# A Helical Binder on a Mixed Surface: A Worked Example

The surface covered here has two characters. One part is helical and greasy, rich in aromatic and aliphatic side chains; the other is built from strands and loops, where polar and charged groups sit among the hydrophobic ones. The target is a pyridoxamine 5'-phosphate oxidase putative domain-containing protein from Burkholderiales, and the binder is a 64-residue helical miniprotein. Every structure is modelled, and every change in binding is a prediction, not a measurement.

Target sequence: MNIPTPASLLSPELIAMMDKGVSVNVSSCSLELRPSIMRAVGSAITAGCQTVTVYVSRPQSRQLIQDIATTGRIAVVFSEPATHRTVQIKASGARIRCAEPSDEAALARYLASMEQEVERVGYGPAFTRAMLAHRLEDVVAISFEPSQAFDQTPGPRAGTALNPRPSSAA

Starting binder sequence: MSEFLYDSLDNAARALAEMFDKEERREILRDVFGLSEEEVDEVDDEEDFVKKVKKIFYDFFFGR

Co-folded model of the target and the binder:
């Protein structure tokens, strides 16, 4: 069996952008296709870039969480504050769990990185901490494997699907 | 569109509100967000705070 060329939905450049503390909006829909959307308080990408985890505050995100639990559908928009570079990632089969103490490092890394991003547009760290306010006991982690991606950067290419690569599934 | 964008900021504003009491919320409006004493005095309850903060976040993300 020949080793296929690496399949990649996302360029290394987009992965690097998504792995920073950038603006993250999480959306889903109900079985009746009614949309829900909430701003995340964190995000992380695992080694190999196969699994994305986003973190939302449960008390303020109950409809979103219910929709994801019911349909498994998720769409996430990552947007760099300073450049407005934007990618939208879609998947099904999203999985929900309560955040655990082991998630604190990912949340702290995201917050520190977001403070740097927000500073570039002229706002201090207290502003960023206010935007990302949460209690750990309130946080839910939502994990998924991206299946579609779209360039949503403002401009003539907004809405353009990124080319998927052939899967090497056995 | 603008209603959907405000809804996407609702969870952040409410999370902030739920972490702090009324006096602390007033301090945040003044010290973190730079509001005048008159603007801070317009905020009476949690819903007033949420509305004010949502507008501040909207202006940050979409008003530049």
């Amino acid at each position: 069996m020949n080793i296929p060329t690496p399949a990649s939905l996302l360029s290394p450049e987009l992965i690097a952008m998504m792995d920073k503390g950038v603006s993250v909006n999480v959306s889903s829909c109900s079985l009746e296709l009614r949309p829900s959307i909430m701003r995340a308080v964190g995000s992380a990408i695992t080694a190999g870039c196969q699994t994305v985890t986003v973190y939302v505050s449960r008390p303020q995100s109950r409809q979103l969480i219910q929709d994801i639990a019911t349909t498994g559908r998720i769409a996430v928009v990552f947007s760099e504050p300073a450049t407005h570079r934007t990618v939208q990632i879609k998947a099904s089969g999203a999985r929900i769990r309560c955040a655990e103490p082991s998630d604190e490092a990912a949340l702290a890394r995201y917050l520190a990185s977001m403070e740097q991003e927000v500073e570039r547009v002229g706002y201090g760290p207290a502003f960023t901490r206010a935007m990302l306010a949460h209690r750990l006991e309130d946080v839910v982690a939502i994990s998924f494997e991206p299946s579609q991606a779209f360039d949503q950067t403002p401009g003539p290419r907004a809405g353009t699907a990124l080319n998927p690569r052939p899967s090497s599934a056995a | 569109m603008s209603e959907f964008l405000y809804d996407s900021l609702d969870n952040a504003a409410r999370a902030l509100a739920e972490m702090f009491d009324k006096e602390e919320r007033r301090e945040i409006l003044r010290d973190v967000f730079g509001l005048s004493e008159e603007e801070v005095d317009e905020v009476d309850d949690e819903e007033d705070f949420v509305k004010k903060v949502k507008k501040i976040f909207y202006d940050f993300f979409f008003g530049r």

In the starting model, binder helix 1 runs along the target's strands and loops: F4 and S8 meet I37, N11 hydrogen-bonds to the backbone of R39, and M19 reaches A133 and H134. Binder helices 2 and 4 cover the greasy part, with F33, F57 and F60 gathered around the target's F127. Each round edits the template, the best design so far by prediction.

## Round 1: F4M and A12Q

Binding of this binder to the target, given F4M and A12Q, is predicted to rise. Both positions lie in helix 1. F4 touches I37 of the target; M4 keeps that contact and adds P35. A12 has only a marginal contact with M131, whereas Q12 hydrogen-bonds to R39 and to the backbone of M131. The longer, polar glutamine plausibly helps, but the edits came together and the credit cannot be divided. Both join the template.

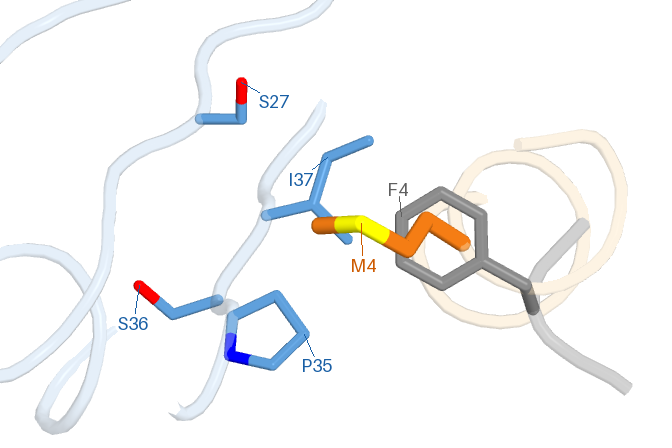
Close-up of F4M, with the old side chain gray, the new one orange, and target residues S27, P35, S36 and I37 blue. These views use one predicted model apiece and draw its polar contacts as dashes; some don't hold up in repeat predictions, and the text doesn't count them.

## Round 2: S8F

S8F, binder against the target: a large predicted regression from the template. In helix 1, S8 hydrogen-bonds to the target's N25 and rests against I37 and M38. With F8, the model no longer settles on a dependable placement of the binder, so there are no new contacts to read. Phenylalanine may simply be too bulky here. The template keeps S8.

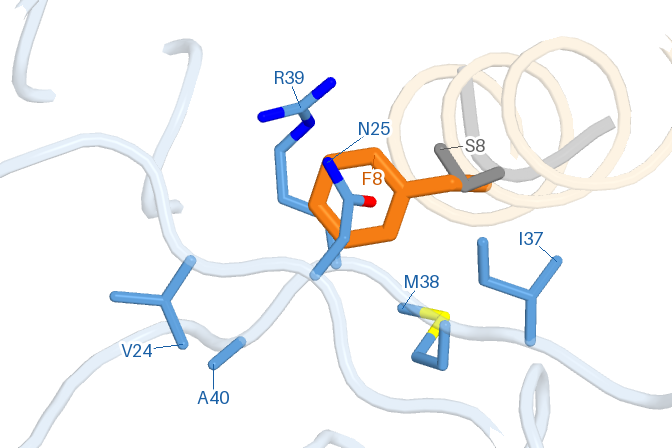
Close-up of S8F, laid onto the earlier design's pose, with target residues V24, N25, I37, M38, R39 and A40.

## Round 3: F61S

It is the F61S variant whose binding to the target is assessed here, and that binding is predicted to be weaker than the template's. F61, in helix 4, lies against the target's S23, R39 and M131. S61 grazes only R39 and H84. Serine is probably too small to replace the lost contact. The template keeps F61.

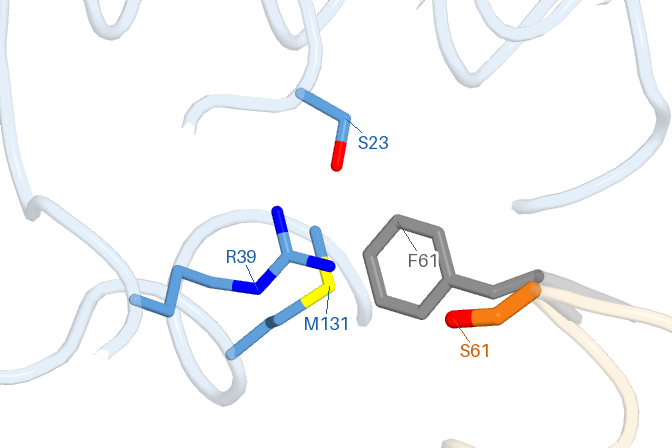
Close-up of F61S, with target residues S23, R39 and M131.

## Round 4: F33Y

The binder bearing F33Y is predicted to perform far worse than the template. F33, in helix 2, nestles against the target's F127 and A130. Tyrosine is nearly the same shape but carries a hydroxyl, and the model loses any reliable placement of the binder. A polar group may be poorly tolerated in this greasy spot. The template keeps F33.

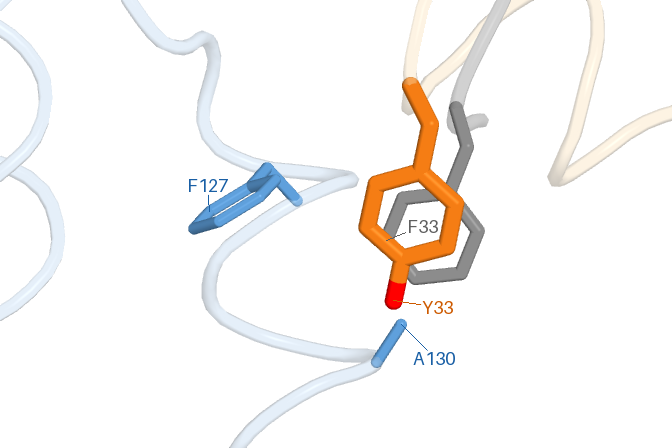
Close-up of F33Y, with target residues F127 and A130.

## Round 5: S8L and N11R

Binding of this binder to the target, given S8L and N11R, is predicted to drop. Both edits are in helix 1. L8 gives up the hydrogen bond to N25 but touches I37, M38 and R39. R11 keeps N11's hydrogen bond to the backbone of I37 and its contact with M38, and adds a bond to the backbone of Q60. Elsewhere, Q12 loses its bond to the backbone of M131, and F60 and F61 each lose a contact. The pair cannot be separated, and the contacts give no clear reason. Neither edit is kept.

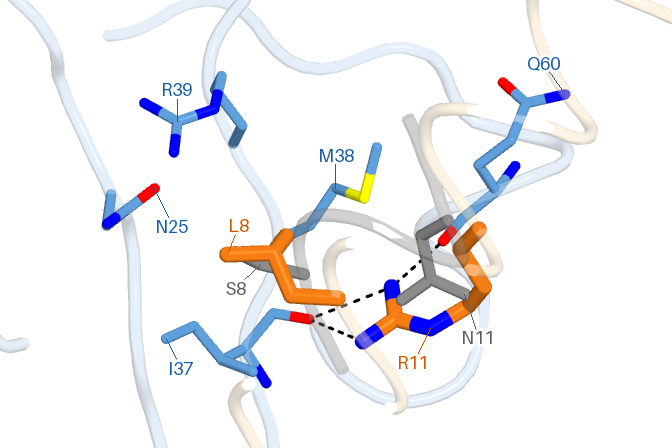
Close-up of S8L and N11R, with target residues N25, I37, M38, R39 and Q60.

## Round 6: F61E

F61E, binder against the target: a predicted improvement on the template. Where F61 lay against S23, R39 and M131, E61 hydrogen-bonds to S23 and forms a salt bridge with R39. The contact with M131 goes, as does Q12's bond to the backbone of M131, while S8 gains one to the backbone of R39. A negative charge beside the target's arginine is the likely benefit. E61 joins the template.

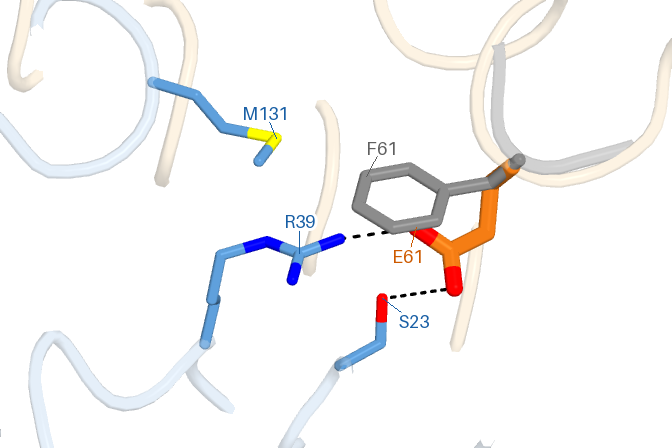
Close-up of F61E, with target residues S23, R39 and M131.

## Round 7: M19L

It is the M19L variant whose binding to the target is assessed here, and that binding is predicted to be stronger than the template's. Position 19 is near the end of helix 1. Methionine and leucine touch the same target residues, A133, H134 and R135, so the contacts do not explain the gain. L19 joins the template.

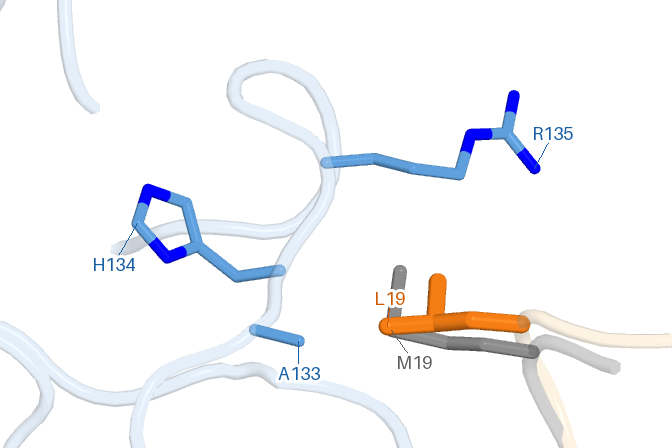
Close-up of M19L, with target residues A133, H134 and R135.

## Round 8: F57D

The binder bearing F57D is predicted to perform far worse than the template. F57, in helix 4, sits against the target's F127 and M131. D57 gains a salt bridge with R39 and still touches M131, but loses F127. The new charge pairing apparently does not repay the loss of a large greasy side chain. The template keeps F57.

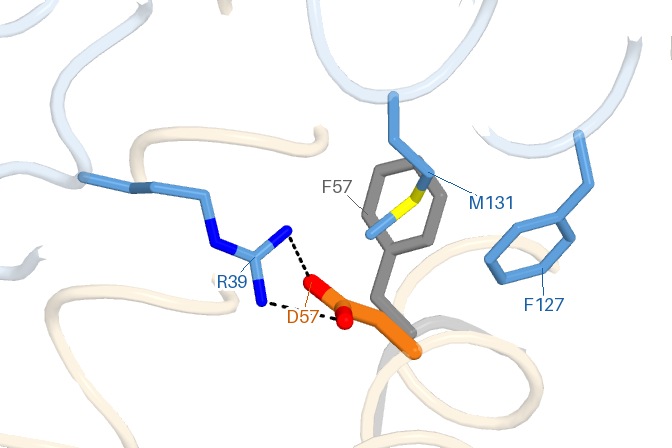
Close-up of F57D, with target residues R39, F127 and M131.

## Round 9: F57R

Binding of this binder to the target, given F57R, is predicted to drop sharply. The same phenylalanine gives way to a long, positively charged side chain, and the model offers no trustworthy pose. Charge is a plausible culprit, since F57's neighbors, F127 and M131, are hydrophobic. F57 stays.

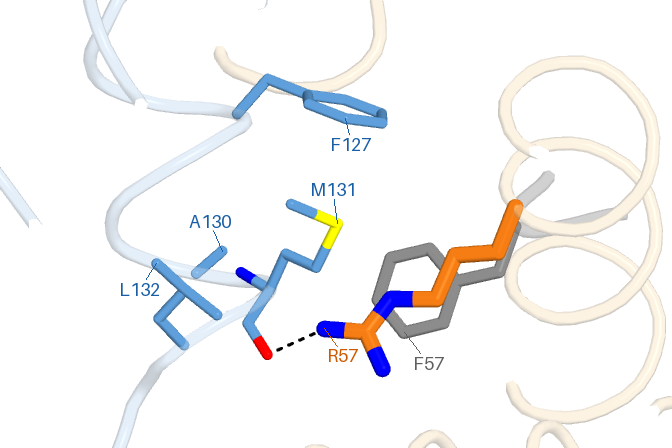
Close-up of F57R, with target residues F127, A130, M131 and L132.

## Round 10: Q12E

Q12E, binder against the target: a large predicted regression from the template. Q12, in helix 1, hydrogen-bonds to the target's R39 and lies against it. E12 stays against R39 and forms a salt bridge with it, and the backbone of the binder's R64 gains a hydrogen bond to H84. On paper this looks favorable, so the contacts do not explain the fall. Q12 stays.

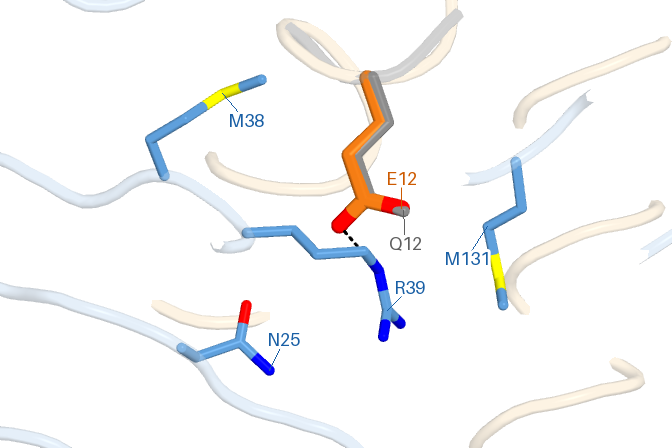
Close-up of Q12E, with target residues N25, M38, R39 and M131.

## Round 11: M4Y and L19G

It is the M4Y and L19G variant whose binding to the target is assessed here, and that binding is predicted to be far weaker than the template's. At opposite ends of helix 1, Y4 keeps P35 but loses I37, and G19 has no lasting contact where L19 met A133, H134 and R135. N11 also loses its bond to the backbone of I37. Glycine, with no side chain to offer, is a likely contributor, but the edits were not tested apart. Neither is kept.

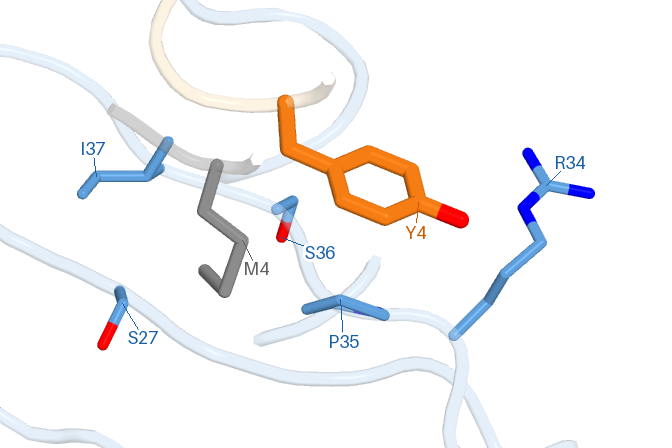
Close-up of M4Y, with target residues S27, R34, P35, S36 and I37.

## Round 12: S8L

The binder bearing S8L is predicted to perform better than the template. S8 hydrogen-bonds to N25 and touches I37; L8 gives up that bond but spreads over N25, I37, M38 and R39. The larger greasy side chain probably gains from this wider contact. Here the edit stands alone, on a template that already has E61 and L19, unlike its pairing with N11R. L8 joins the template.

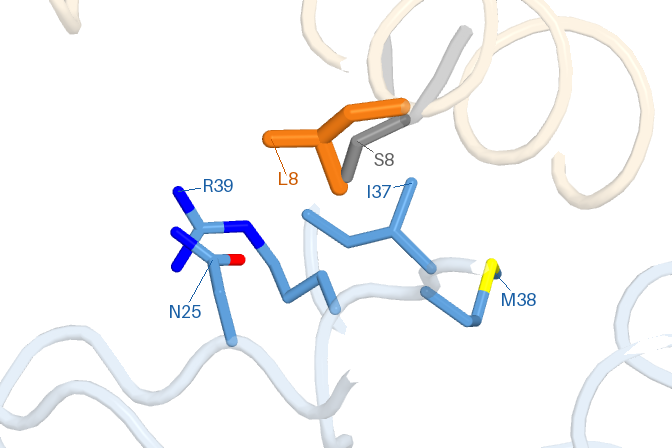
Close-up of S8L, with target residues N25, I37, M38 and R39.

## Round 13: F57E

Binding of this binder to the target, given F57E, is predicted to drop sharply. E57 only brushes R39 and M131, and the contact with F127 disappears. L16 also leaves A130. As with D57, an acidic side chain seems a poor substitute for an aromatic one here. F57 stays.

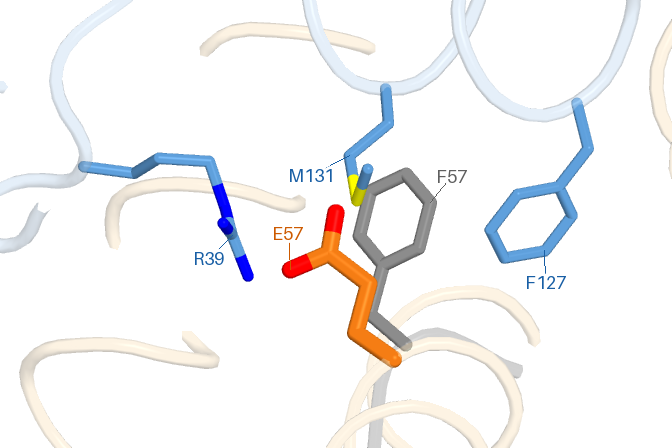
Close-up of F57E, with target residues R39, F127 and M131.

## Round 14: A15N and F20K

A15N with F20K, binder against the target: a predicted improvement on the template. In helix 1, A15 touches only Q60. N15 touches Q60 and M38, and hydrogen-bonds to S57 and to the backbone of A133. Position 20, in the loop that follows, has no lasting target contact before or after. E61 loses its bond to S23. Asparagine's polar side chain plausibly helps, but a share for F20K cannot be excluded. Both join the template.

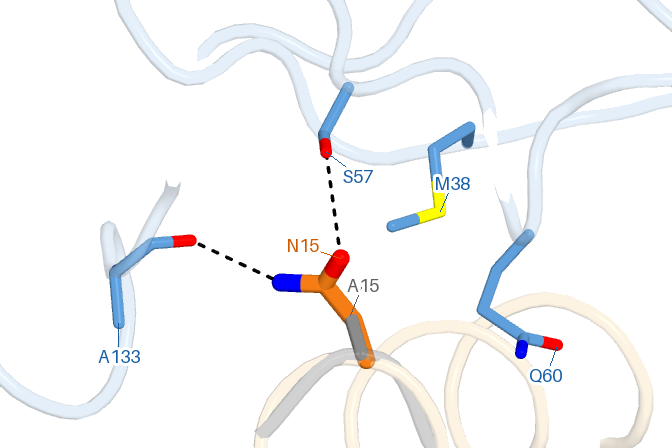
Close-up of A15N, with target residues M38, S57, Q60 and A133.

## Round 15: V32E and F33H

It is the V32E and F33H variant whose binding to the target is assessed here, and that binding is predicted to be far weaker than the template's. In helix 2, V32 touches A126 and F127, while E32 keeps only A126. F33 touches F127 and A130, while H33 keeps only F127. Both edits put more polar groups against a greasy patch, a plausible joint cause. Neither is kept.

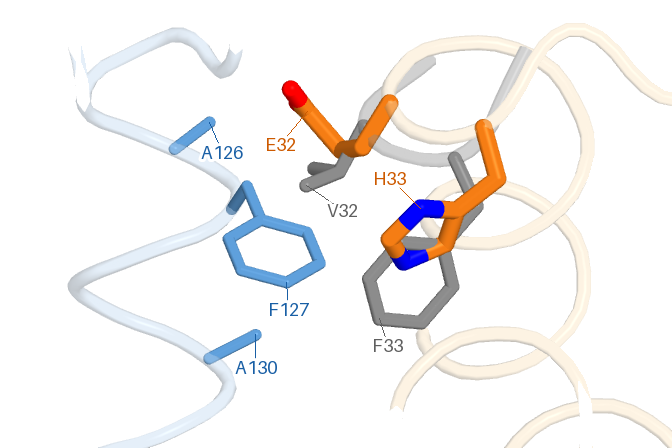
Close-up of V32E and F33H, with target residues A126, F127 and A130.

## Round 16: R14L and V32S

The binder bearing R14L and V32S is predicted to perform about like the template. L14, in helix 1, stays against Q60 as R14 did. S32 keeps A126 but loses F127. Either both changes matter little or they offset each other; the pair cannot say which. The template is unchanged.

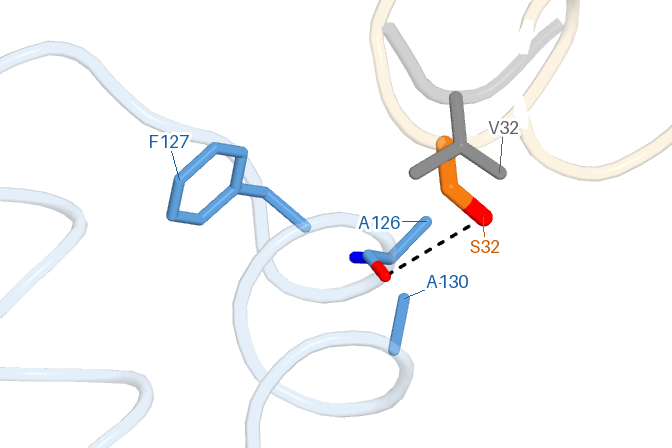
Close-up of V32S, with target residues A126, F127 and A130.

## Round 17: R14Q and L19I

Binding of this binder to the target, given R14Q and L19I, is predicted to drop sharply. Q14 makes only slight contact with Q60. I19 touches A133 and H134, whereas L19 touches A133 and R135. These shifts look too small to explain so large a fall, and the edits were not separated. Neither is kept.

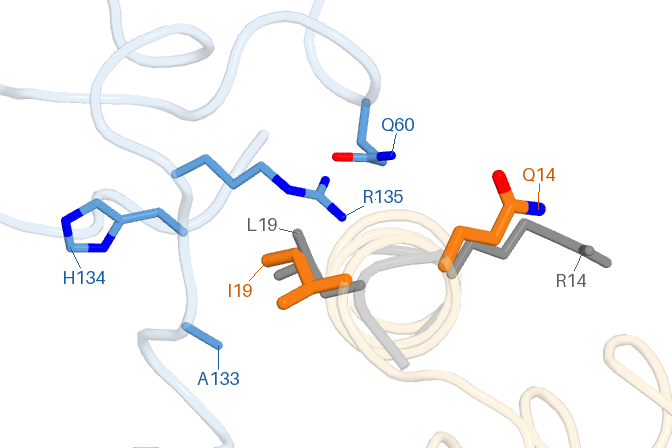
Close-up of R14Q and L19I, with target residues Q60, A133, H134 and R135.

## The best design

The best design is the one from round 14, carrying F4M, S8L, A12Q, A15N, M19L, F20K and F61E. It is predicted to bind far better than the start, and its modelled interface is confident.

Final binder sequence: MSEMLYDLLDNQARNLAELKDKEERREILRDVFGLSEEEVDEVDDEEDFVKKVKKIFYDFEFGR

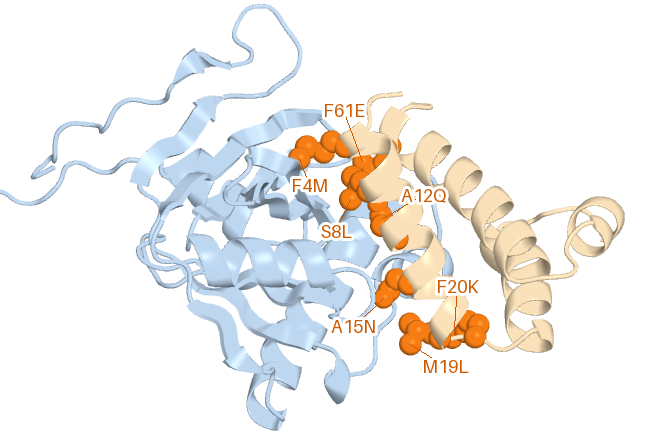
The whole final complex, with the target pale blue, the binder pale orange, and the side chains that differ from the start shown as orange spheres.

## What this target wants from a binder

The predictions favor large hydrophobic side chains against the target's F127, A130 and M131. Position 57 is the clearest case: phenylalanine is preferred to aspartate, glutamate and arginine, each tried alone. F33 looks similarly demanding, since even tyrosine is predicted to fail; histidine also fell, though alongside V32E.

Near R39, the right polar group depends on position. At 61, glutamate is favored over phenylalanine, and serine falls short. At 12, glutamine is favored over glutamate, so a salt bridge with R39 is no guarantee of a gain.

Along helix 1, position 8 favors leucine, which covers I37 and its neighbors, while phenylalanine is best avoided. Position 19 favors leucine over methionine; glycine and isoleucine appeared only in losing pairs. N15 and M4 look useful, but each arrived with another edit, so their own worth is unproven. Positions 14 and 32 may tolerate some change, as R14L with V32S left the prediction level.

The broad lesson is to keep the aromatic core greasy, place charge only where it has proved favorable in prediction, and test paired edits singly before trusting either.